User: What surface does this 63-residue minibinder cover on its target, an archease domain-containing protein from Bacillota?

Target: MSMAKGFLVVDHVADVRIKAWGEGFADVFSQVAKGMWSVMFGEAQIPAIDRWHIEVTGIDMEDLLIAFLNEQLVLFDTDGLVMAHIEELTIEAGPDGEELRLEAVLCGAPVSQVDANINVQIKAATFHGLELTPTEAWVTFDV

Starting binder: MSAEERFREMARLFYLYRYNPPYADELRGYLENPELLEDMSPDERERFYRYKAFFEKKEARRQ

Structure prediction before any mutation:
């Protein structure tokens, strides 16, 4: 019997996990960010009409990556900024060697200029199951 | 506040604390509360201890 109306919530996973790879931490960080935005907007073409800076710090590379991703989510929530690509990304040791600093230039658009529906809302990048090397990362996102 | 929300707030405070000393007392409240450990995953516990070690080292240098 065909059901005339209804809906079905198919096995819902509370988290999304992304694998990213590249040559060096800057590449890996950039690919994780691209993956994060791909989860939220799918294959939508994001216009590259605005540029903005992100500056974050961390006490290790894992801390720095999570800070970088979560800052993007904050900017999306507060300013509606959607990333198309990363133009520049640098990671430097602080003067005393106890902290790392990341500076990046992101290109993208306000969400009002994106001709696509959001697929998945990501709440946060998390440390759960986080794996990070100079060539690969696994990041779990809370949705 | 759920356990996950408390861990996120601790991480937010840790980020703010590194450049804003007035957050030290609030962050200390999280880092010195062993009840937070009860619902943490192994990865979260490892992160908690890294933050605690950094905090204690930084606060010792201020004395």
């Amino acid at each position: 019997m065909s059901m005339a109306k209804g809906f079905l919530v198919v096995d819902h996973v509370a988290d999304v996990r992304i694998k990213a790879w590249g040559e060096g931490f800057a590449d890996v960080f950039s690919q994780v960010a691209k993956g994060m935005w791909s989860v939220m907007f799918g294959e939508a073409q994001i216009p590259a009409i605005d540029r903005w800076h992100i500056e974050v710090t961390g006490i290790d590379m894992e801390d720095l990556l999570i800070a970088f991703l979560n800052e993007q989510l904050v900017l999306f929530d507060t300013d509606g900024l959607v990333m198309a690509h990363i133009e520049e990304l640098t990671i430097e040791a602080g003067p005393d060697g106890e902290e790392l600093r990341l500076e990046a230039v992101l290109c993208g658009a306000p969400v009002s200029q994106v001709d696509a529906n959001i697929n998945v809302q990501i709440k946060a990048a998390t440390f759960h199951g986080l794996e990070l090397t100079p060539t690969e990362a696994w990041v779990t996102f809370d949705v | 506040m759920s356990a996950e929300e408390r861990f996120r707030e601790m991480a937010r405070l840790f980020y703010l604390y590194r450049y804003n000393p007035p957050y030290a007392d609030e962050l200390r409240g999280y880092l010195e509360n062993p009840e937070l450990l009860e619902d943490m995953s192994p990865d979260e516990r490892e992160r908690f201890y890294r933050y605690k070690a950094f905090f204690e080292k930084k606060e010792a240098r201020r004395q």

Reply: Its first and third helices cover a stretch of loops, strands and helix where acidic side chains surround hydrophobic ones, including the target's Ile59 and Phe127. All structures and binding outcomes here come from computation, not measurement.

User: Binder Arg8 and Arg50 form salt bridges with target Asp142 and Asp60, respectively. Is the R8Y/R50H design a stronger binder than the starting one?

Reply: No, it is predicted to be weaker, so the start remains the parent sequence, the one new swaps are made on. No reliable pose emerges, but neither tyrosine nor mostly neutral histidine is likely to replace arginine's charge.

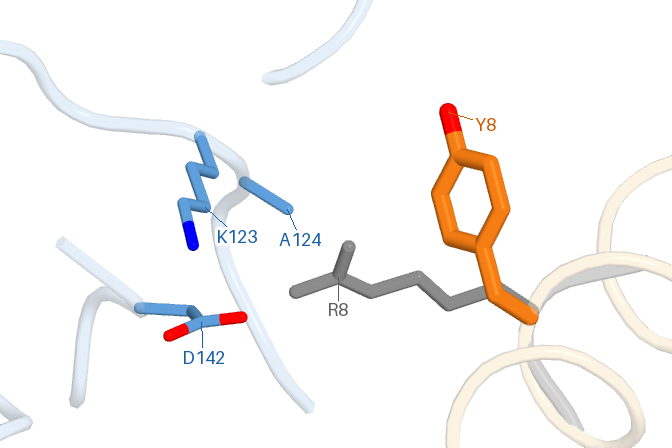
R8Y is overlaid on the parent's pose near target Lys123, Ala124 and Asp142, with the old side chain gray, the new one orange and target residues blue. Throughout, dashed lines are the polar contacts of just the one model drawn; the description keeps to bonds found in a majority of the models.

User: Binder Asp43 grazes target Gly129, while Arg47 pairs with target Asp60 and rests against Phe127. Does D43I/R47K bind more tightly or more loosely than the parent sequence?

Reply: More loosely, by prediction, and its placement is uncertain. Lysine keeps the charge but may lack arginine's reach and flat packing surface, though the new isoleucine could also be responsible.

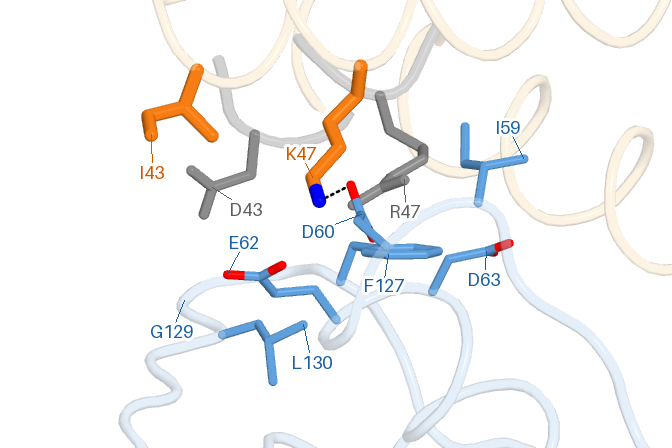
R47K and D43I are shown with target Asp60, Glu62, Phe127 and Gly129.

User: Binder Arg18 hydrogen-bonds to target Thr57, at both backbone and side chain, and pairs with Asp63. Identify the impact of R18K/D43Q, which also replaces the aspartate beside target Gly129.

Reply: Predicted binding strength increases, and this becomes the parent sequence. Lys18 keeps the backbone bond and salt bridge, while Gln43 makes no lasting contact. Removing a negative charge near an acidic target may help, but neither swap is tested alone.

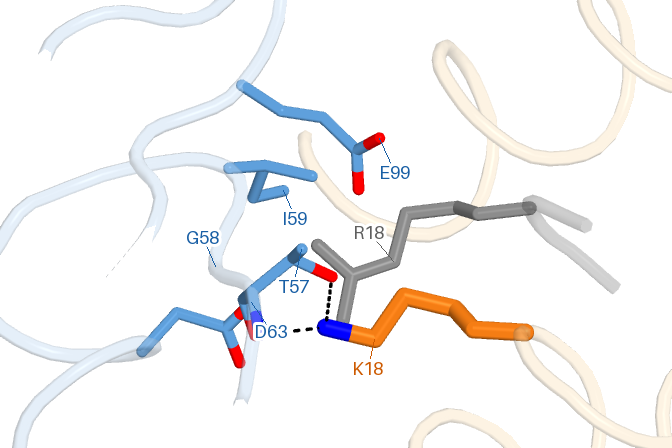
R18K is shown with target Thr57, Ile59 and Asp63.

User: Binder Tyr15 touches target Ala67 and hydrogen-bonds to Glu71. Binder Tyr51 lies against target Ile59, Asp63 and Phe127, hydrogen-bonding to that aspartate. Is Y15F/Y51F likely to hurt the interaction?

Reply: No, it is predicted to help greatly, and both swaps carry forward. Phe15 spreads along the target helix over Ala67, Asn70, Glu71 and Val74. Phe51 keeps target Ile59 and Phe127, although binder Phe7 leaves the latter. Burying a hydroxyl means stripping its water, so plain rings may settle here more easily.

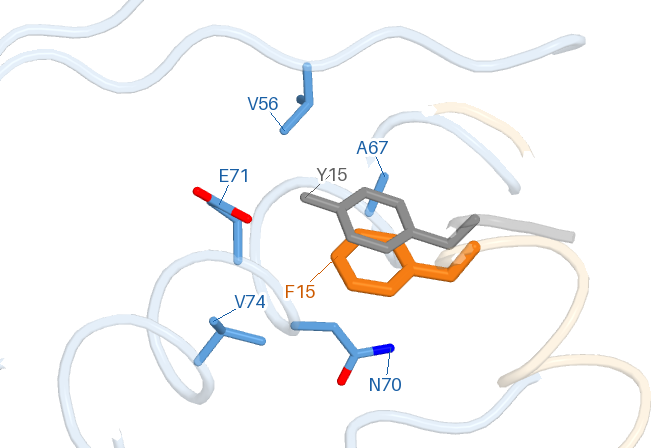
Y15F is shown with target Ala67, Asn70, Glu71 and Val74.

User: Binder Phe14 rests on target Ile59, and Lys18 holds target Thr57 and Asp63. Does F14I/K18P reduce affinity?

Reply: Yes, computed affinity falls sharply, with no dependable pose. Proline removes the charge and probably distorts the first helix, while isoleucine offers less surface than the ring.

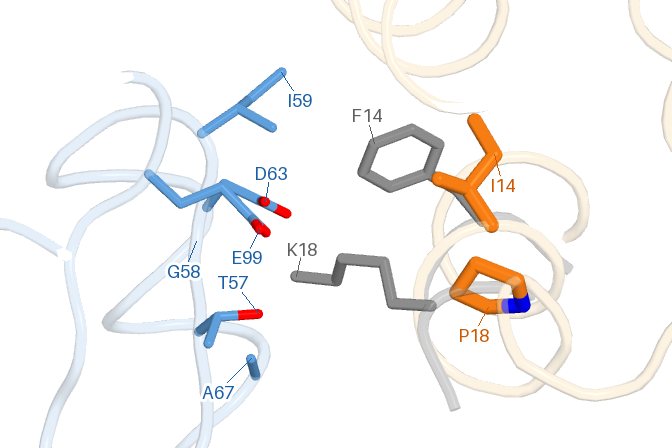
K18P and F14I are overlaid on the parent's pose near target Thr57, Ile59 and Asp63.

User: Binder Arg47 now bridges target Asp60 and Glu62 beside Phe127, and Arg61 pairs with target Glu98. Would R47N/R61N compromise the binder's hold?

Reply: Yes, the predicted hold weakens severely. The new contacts are uncertain, but short, neutral asparagines cannot form salt bridges, which plausibly loosens the third helix from the target.

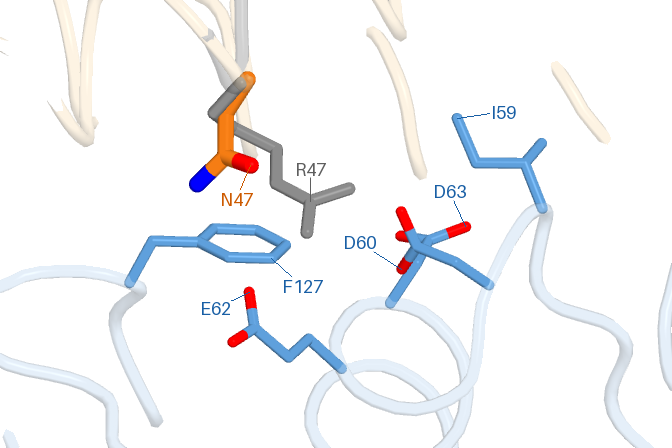
R47N is overlaid on the parent's pose near target Asp60, Glu62 and Phe127.

User: Binder Arg8 bridges target Asp15 and Asp142 and touches Thr126, while Phe15 covers the target helix. Is R8K/F15L a stronger binder than the parent sequence?

Reply: No, it is modelled as weaker. Lys8 only brushes target Thr126 and Asp142, and Leu15 retains just target Ala67. Preserving charge and hydrophobicity seems insufficient when the side chains are smaller.

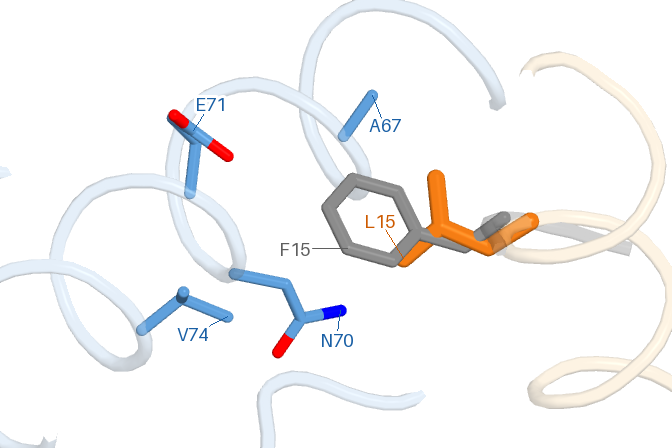
F15L is shown with target Ala67, Asn70, Glu71 and Val74.

User: Binder Phe14 and Phe51 both meet target Ile59, and Phe51 also reaches target Phe127. Does F14A/F51N bind more tightly or more loosely?

Reply: Far more loosely, the prediction says, and without a settled pose. Trading both rings for a methyl group and a polar amide probably strips the hydrophobic cover from target Ile59.

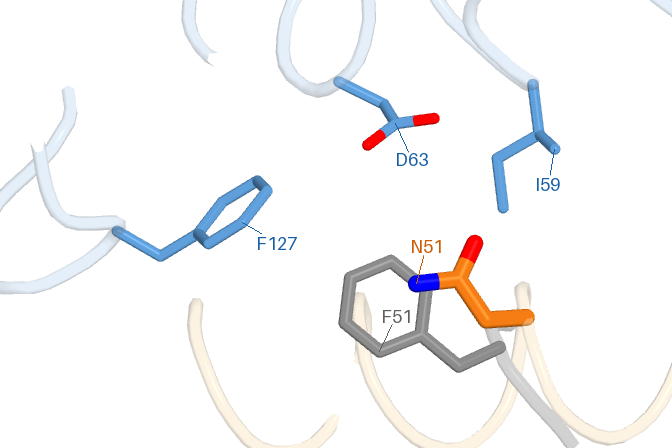
F51N is overlaid on the parent's pose near target Ile59, Asp63 and Phe127.

User: Binder Ala11 sits against target Phe127, a helical turn from Arg8 and its salt bridges. Identify the impact of R8P/A11V.

Reply: Predicted binding strength drops steeply. Val11 still meets target Phe127, but Pro8 has no stable partner. Binder Phe15 loses target Asn70, and Arg47 loses target Glu62. New hydrogen bonds from binder Tyr19 to target Thr57 and binder Gln43 to the target's Phe127 backbone apparently cannot offset the missing salt bridges and likely helix strain.

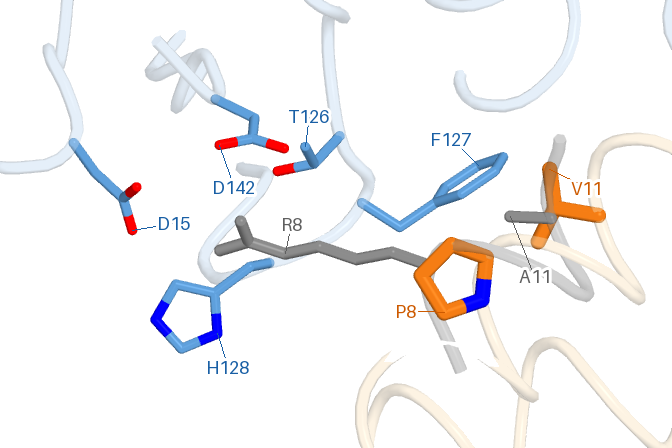
R8P and A11V are shown with target Asp15, Thr126, Phe127 and Asp142.

User: With binder Ala11 on target Phe127 and Phe15 along the target helix, is A11W/F15N likely to hurt the interaction?

Reply: Yes, it is expected to hurt badly. Trp11 hydrogen-bonds to target Asp63 and contacts Ile66, Ala67, Asn70 and Phe127, but Asn15 merely skims the target. Binder Arg8 loses target Asp15 and Thr126, and Arg47 loses target Glu62, though Gln43 gains a bond to the target's Gly129 backbone. The bulky tryptophan may shift the binder without making up for Phe15.

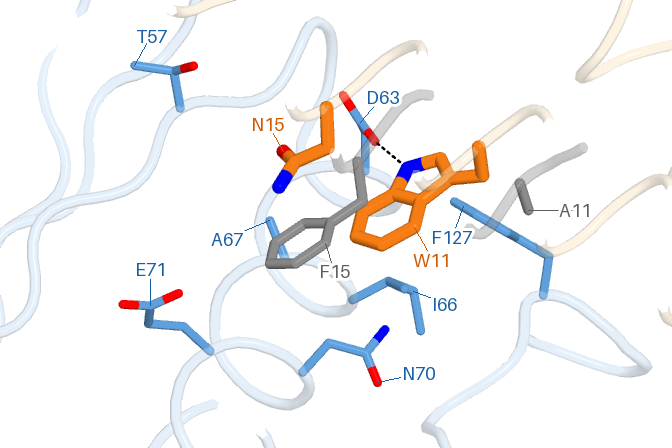
A11W and F15N are shown with target Asp63, Ile66, Ala67, Asn70 and Phe127.

User: Binder Phe54 lies against target Ile59 and Glu99, and Ala11 against target Phe127. Does A11S/F54Y reduce affinity?

Reply: Yes, predicted affinity decreases greatly. Both positions keep their partners, Tyr54 adds a hydrogen bond to target Glu99, and binder Phe7 regains target Phe127. The contacts don't explain the loss, though placing hydroxyls against hydrophobic residues may be costly.

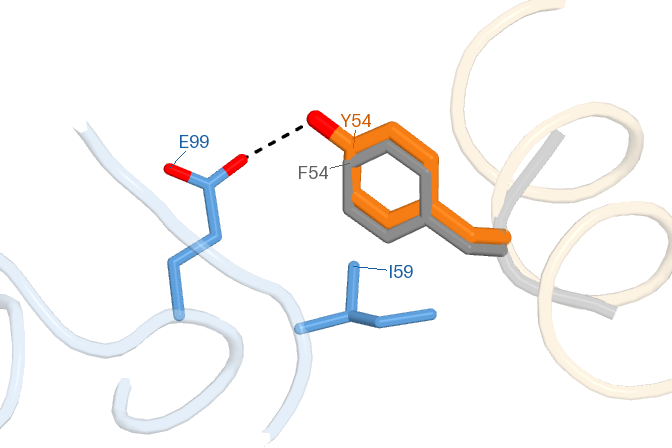
F54Y is shown with target Ile59 and Glu99.

User: Binder Glu44 has no regular partner, and Arg50 pairs with target Asp60. Would E44H/R50K compromise the hold?

Reply: Unlikely; the modelled hold tightens, making this the parent sequence. His44 settles against target Phe127 and His128, Lys50 keeps the salt bridge, and binder Phe7 returns to target Phe127. Added packing and reduced negative charge could explain the gain, although the lysine may contribute too.

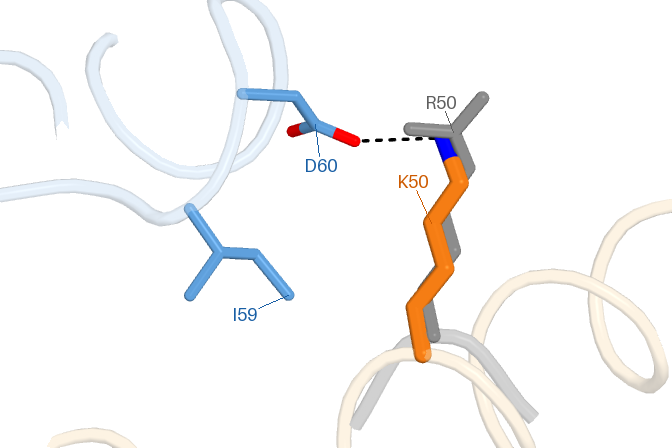
R50K is shown with target Ile59 and Asp60.

User: Neither Met10 in the binder's first helix nor Ser41 in its loop consistently touches the target. Is M10A/S41I a stronger binder than the parent sequence?

Reply: No, it is predicted to be much weaker. Neither new residue engages the target, yet binder His44 loses target Phe127. Direct contacts explain little, so the swaps may disturb the binder's own fold.

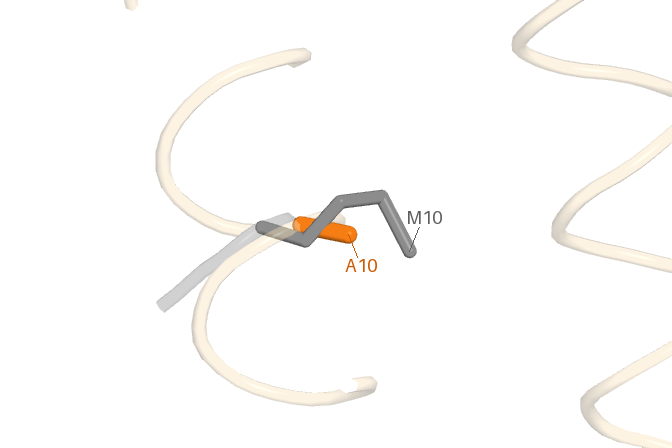
M10A is shown with no target residue near enough to draw.

User: Near the binder's end, Lys58 has no persistent target contact and Arg61 pairs with target Glu98. Does K58Q/R61K bind more tightly or more loosely?

Reply: Neither; it is predicted to bind about as well, and the parent sequence stays. Gln58 grazes target Glu98, while Lys61 bridges target Asp96 and Glu98. This acidic loop seems to accept either positive side chain.

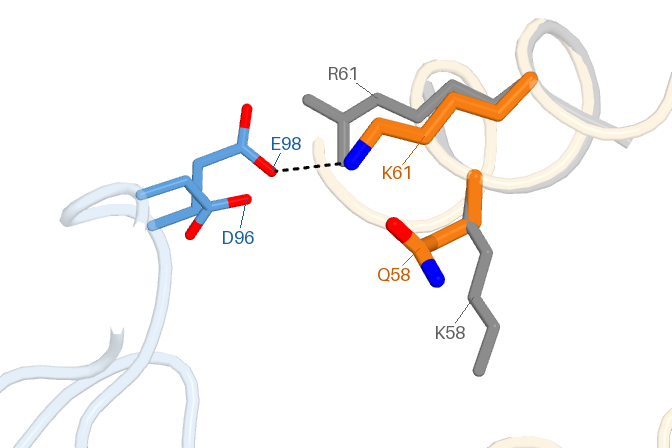
R61K and K58Q are shown with target Asp96 and Glu98.

User: Binder Glu4 touches and hydrogen-bonds to target His128, and His44 lies on target Phe127 and His128. Identify the impact of E4G/H44F.

Reply: Computed binding strength decreases sharply. Phe44 keeps the histidine's partners, but Gly4 lets go, and binder Arg8 loses target Asp15 and Thr126. Glycine may fray the start of the first helix, although its effect cannot be separated from the other swap's.

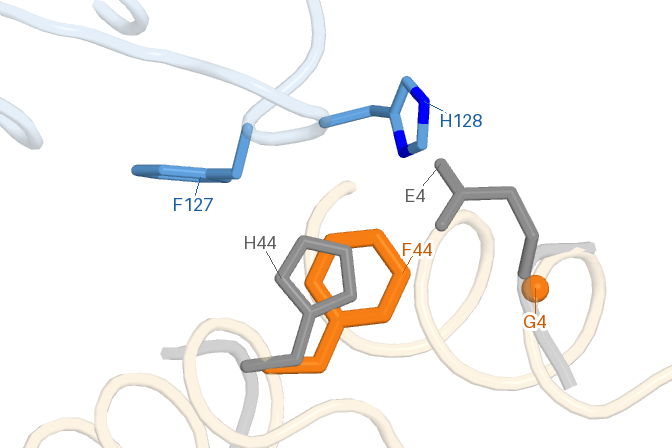
H44F and E4G are shown with target Phe127 and His128.

User: Binder Phe15 covers target Ala67, Asn70, Glu71 and Val74, while binder Phe48 has no stable target contact. Is F15Y/F48W likely to hurt the interaction?

Reply: Yes, the predicted harm is large. Tyr15 touches only target Ala67 and hydrogen-bonds to Glu71, and Trp48 stays off the interface. Binder Glu4 loses its bond to target His128, and His44 leaves target Phe127. The hydroxyl again seems to limit packing, and tryptophan may crowd the binder's fold.

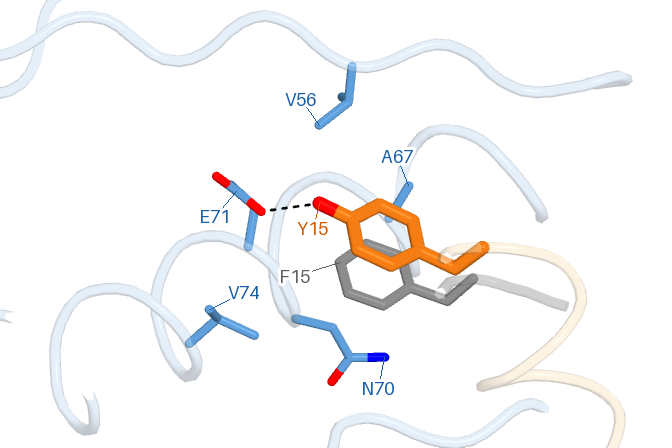
F15Y is shown with target Ala67, Asn70, Glu71 and Val74.

User: Binder Phe15 lies along the target helix, and Phe51 meets target Ile59 and Phe127. Does F15L/F51L reduce affinity?

Reply: Yes, expected affinity falls a long way, and no trustworthy pose results. Leucine is hydrophobic, but probably cannot cover these surfaces as a broad, flat ring does.

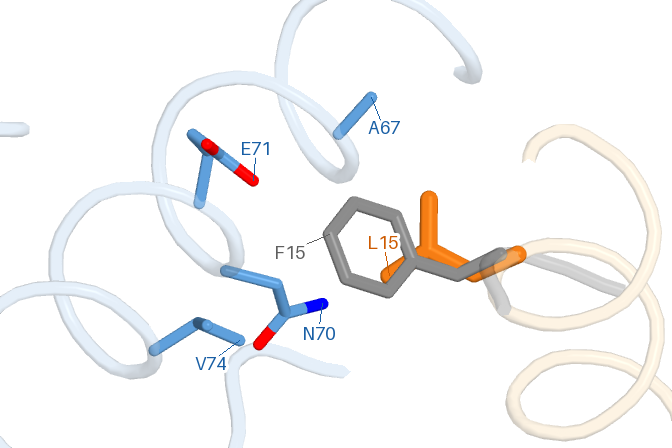
F15L is shown beside target Ala67, Asn70, Glu71 and Val74.

User: Binder Arg8 bridges target Asp15 and Asp142, and Arg47 bridges target Asp60 and Glu62 while touching Phe127. Would R8K/R47N compromise the hold?

Reply: Yes, severely, according to the prediction. The placement is unresolved, but arginine's forked tip can span neighboring carboxylates, which lysine may do poorly here, and asparagine brings no charge.

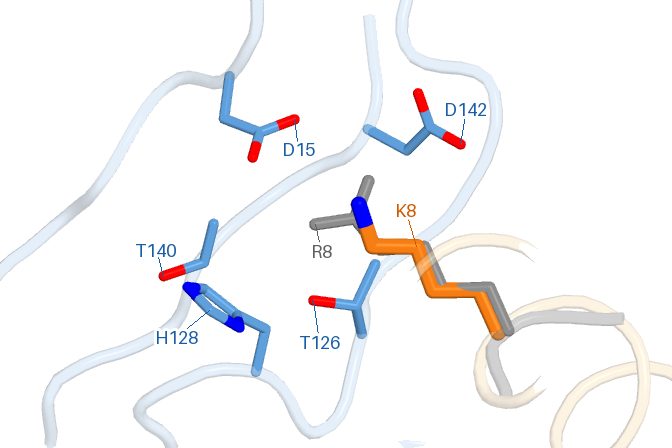
R8K is overlaid on the parent's pose near target Asp15, Thr126 and Asp142.

User: Binder Arg47, besides its salt bridges, shares target Phe127 with binder Phe51, which also meets target Ile59. Is R47Q/F51Y a stronger binder than the parent sequence?

Reply: No, it is predicted to be far weaker, with no clear pose. Glutamine removes the charge and tyrosine restores a hydroxyl at a hydrophobic patch, so either could be responsible.

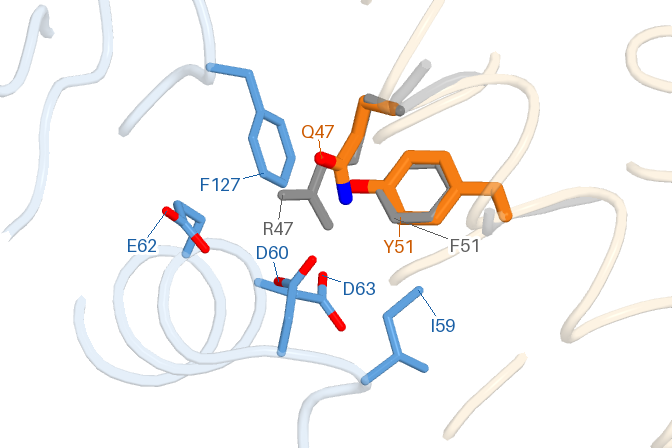
R47Q and F51Y are shown with target Ile59, Asp60, Glu62, Asp63 and Phe127.

User: Which design comes out best overall?

Reply: The one carrying Y15F/R18K/D43Q/E44H/R50K/Y51F. It is predicted to bind far better than the start, with a confidently modelled interface.

Its sequence: MSAEERFREMARLFFLYKYNPPYADELRGYLENPELLEDMSPQHRERFYKFKAFFEKKEARRQ

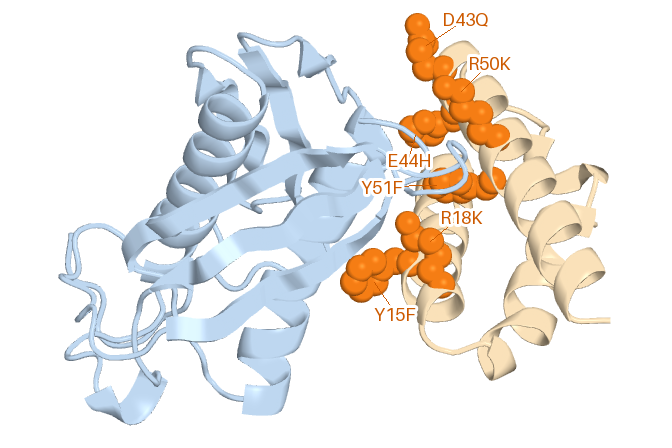
The whole final complex shows the target in pale blue and the binder in pale orange, with side chains that differ from the start as orange spheres.

User: What does this target want from a binder?

Reply: The predictions favor a hydrophobic center ringed by positive charge, although paired swaps leave each position's share uncertain. They favor phenylalanine at binder positions 14, 51 and 54 around target Ile59, and at 15 along the target helix. Small Ala11 suits target Phe127, with binder His44 alongside and binder Glu4 bonding to target His128.

Around that center, they favor arginine at binder position 8 for target Asp15 and Asp142, and at 47 for target Asp60 and Glu62. Lysine serves at binder positions 18, 50 and 57, facing target Asp63, Asp60 and Glu98, and either positive residue appears acceptable at 61.

They disfavor designs that add hydroxyls to the hydrophobic center, shrink its rings, enlarge binder Ala11, replace binder Arg8 or Arg47, or put proline or glycine in the first helix. Binder Met10, Ser41 and Phe48 also seem best left alone, despite lying off the interface.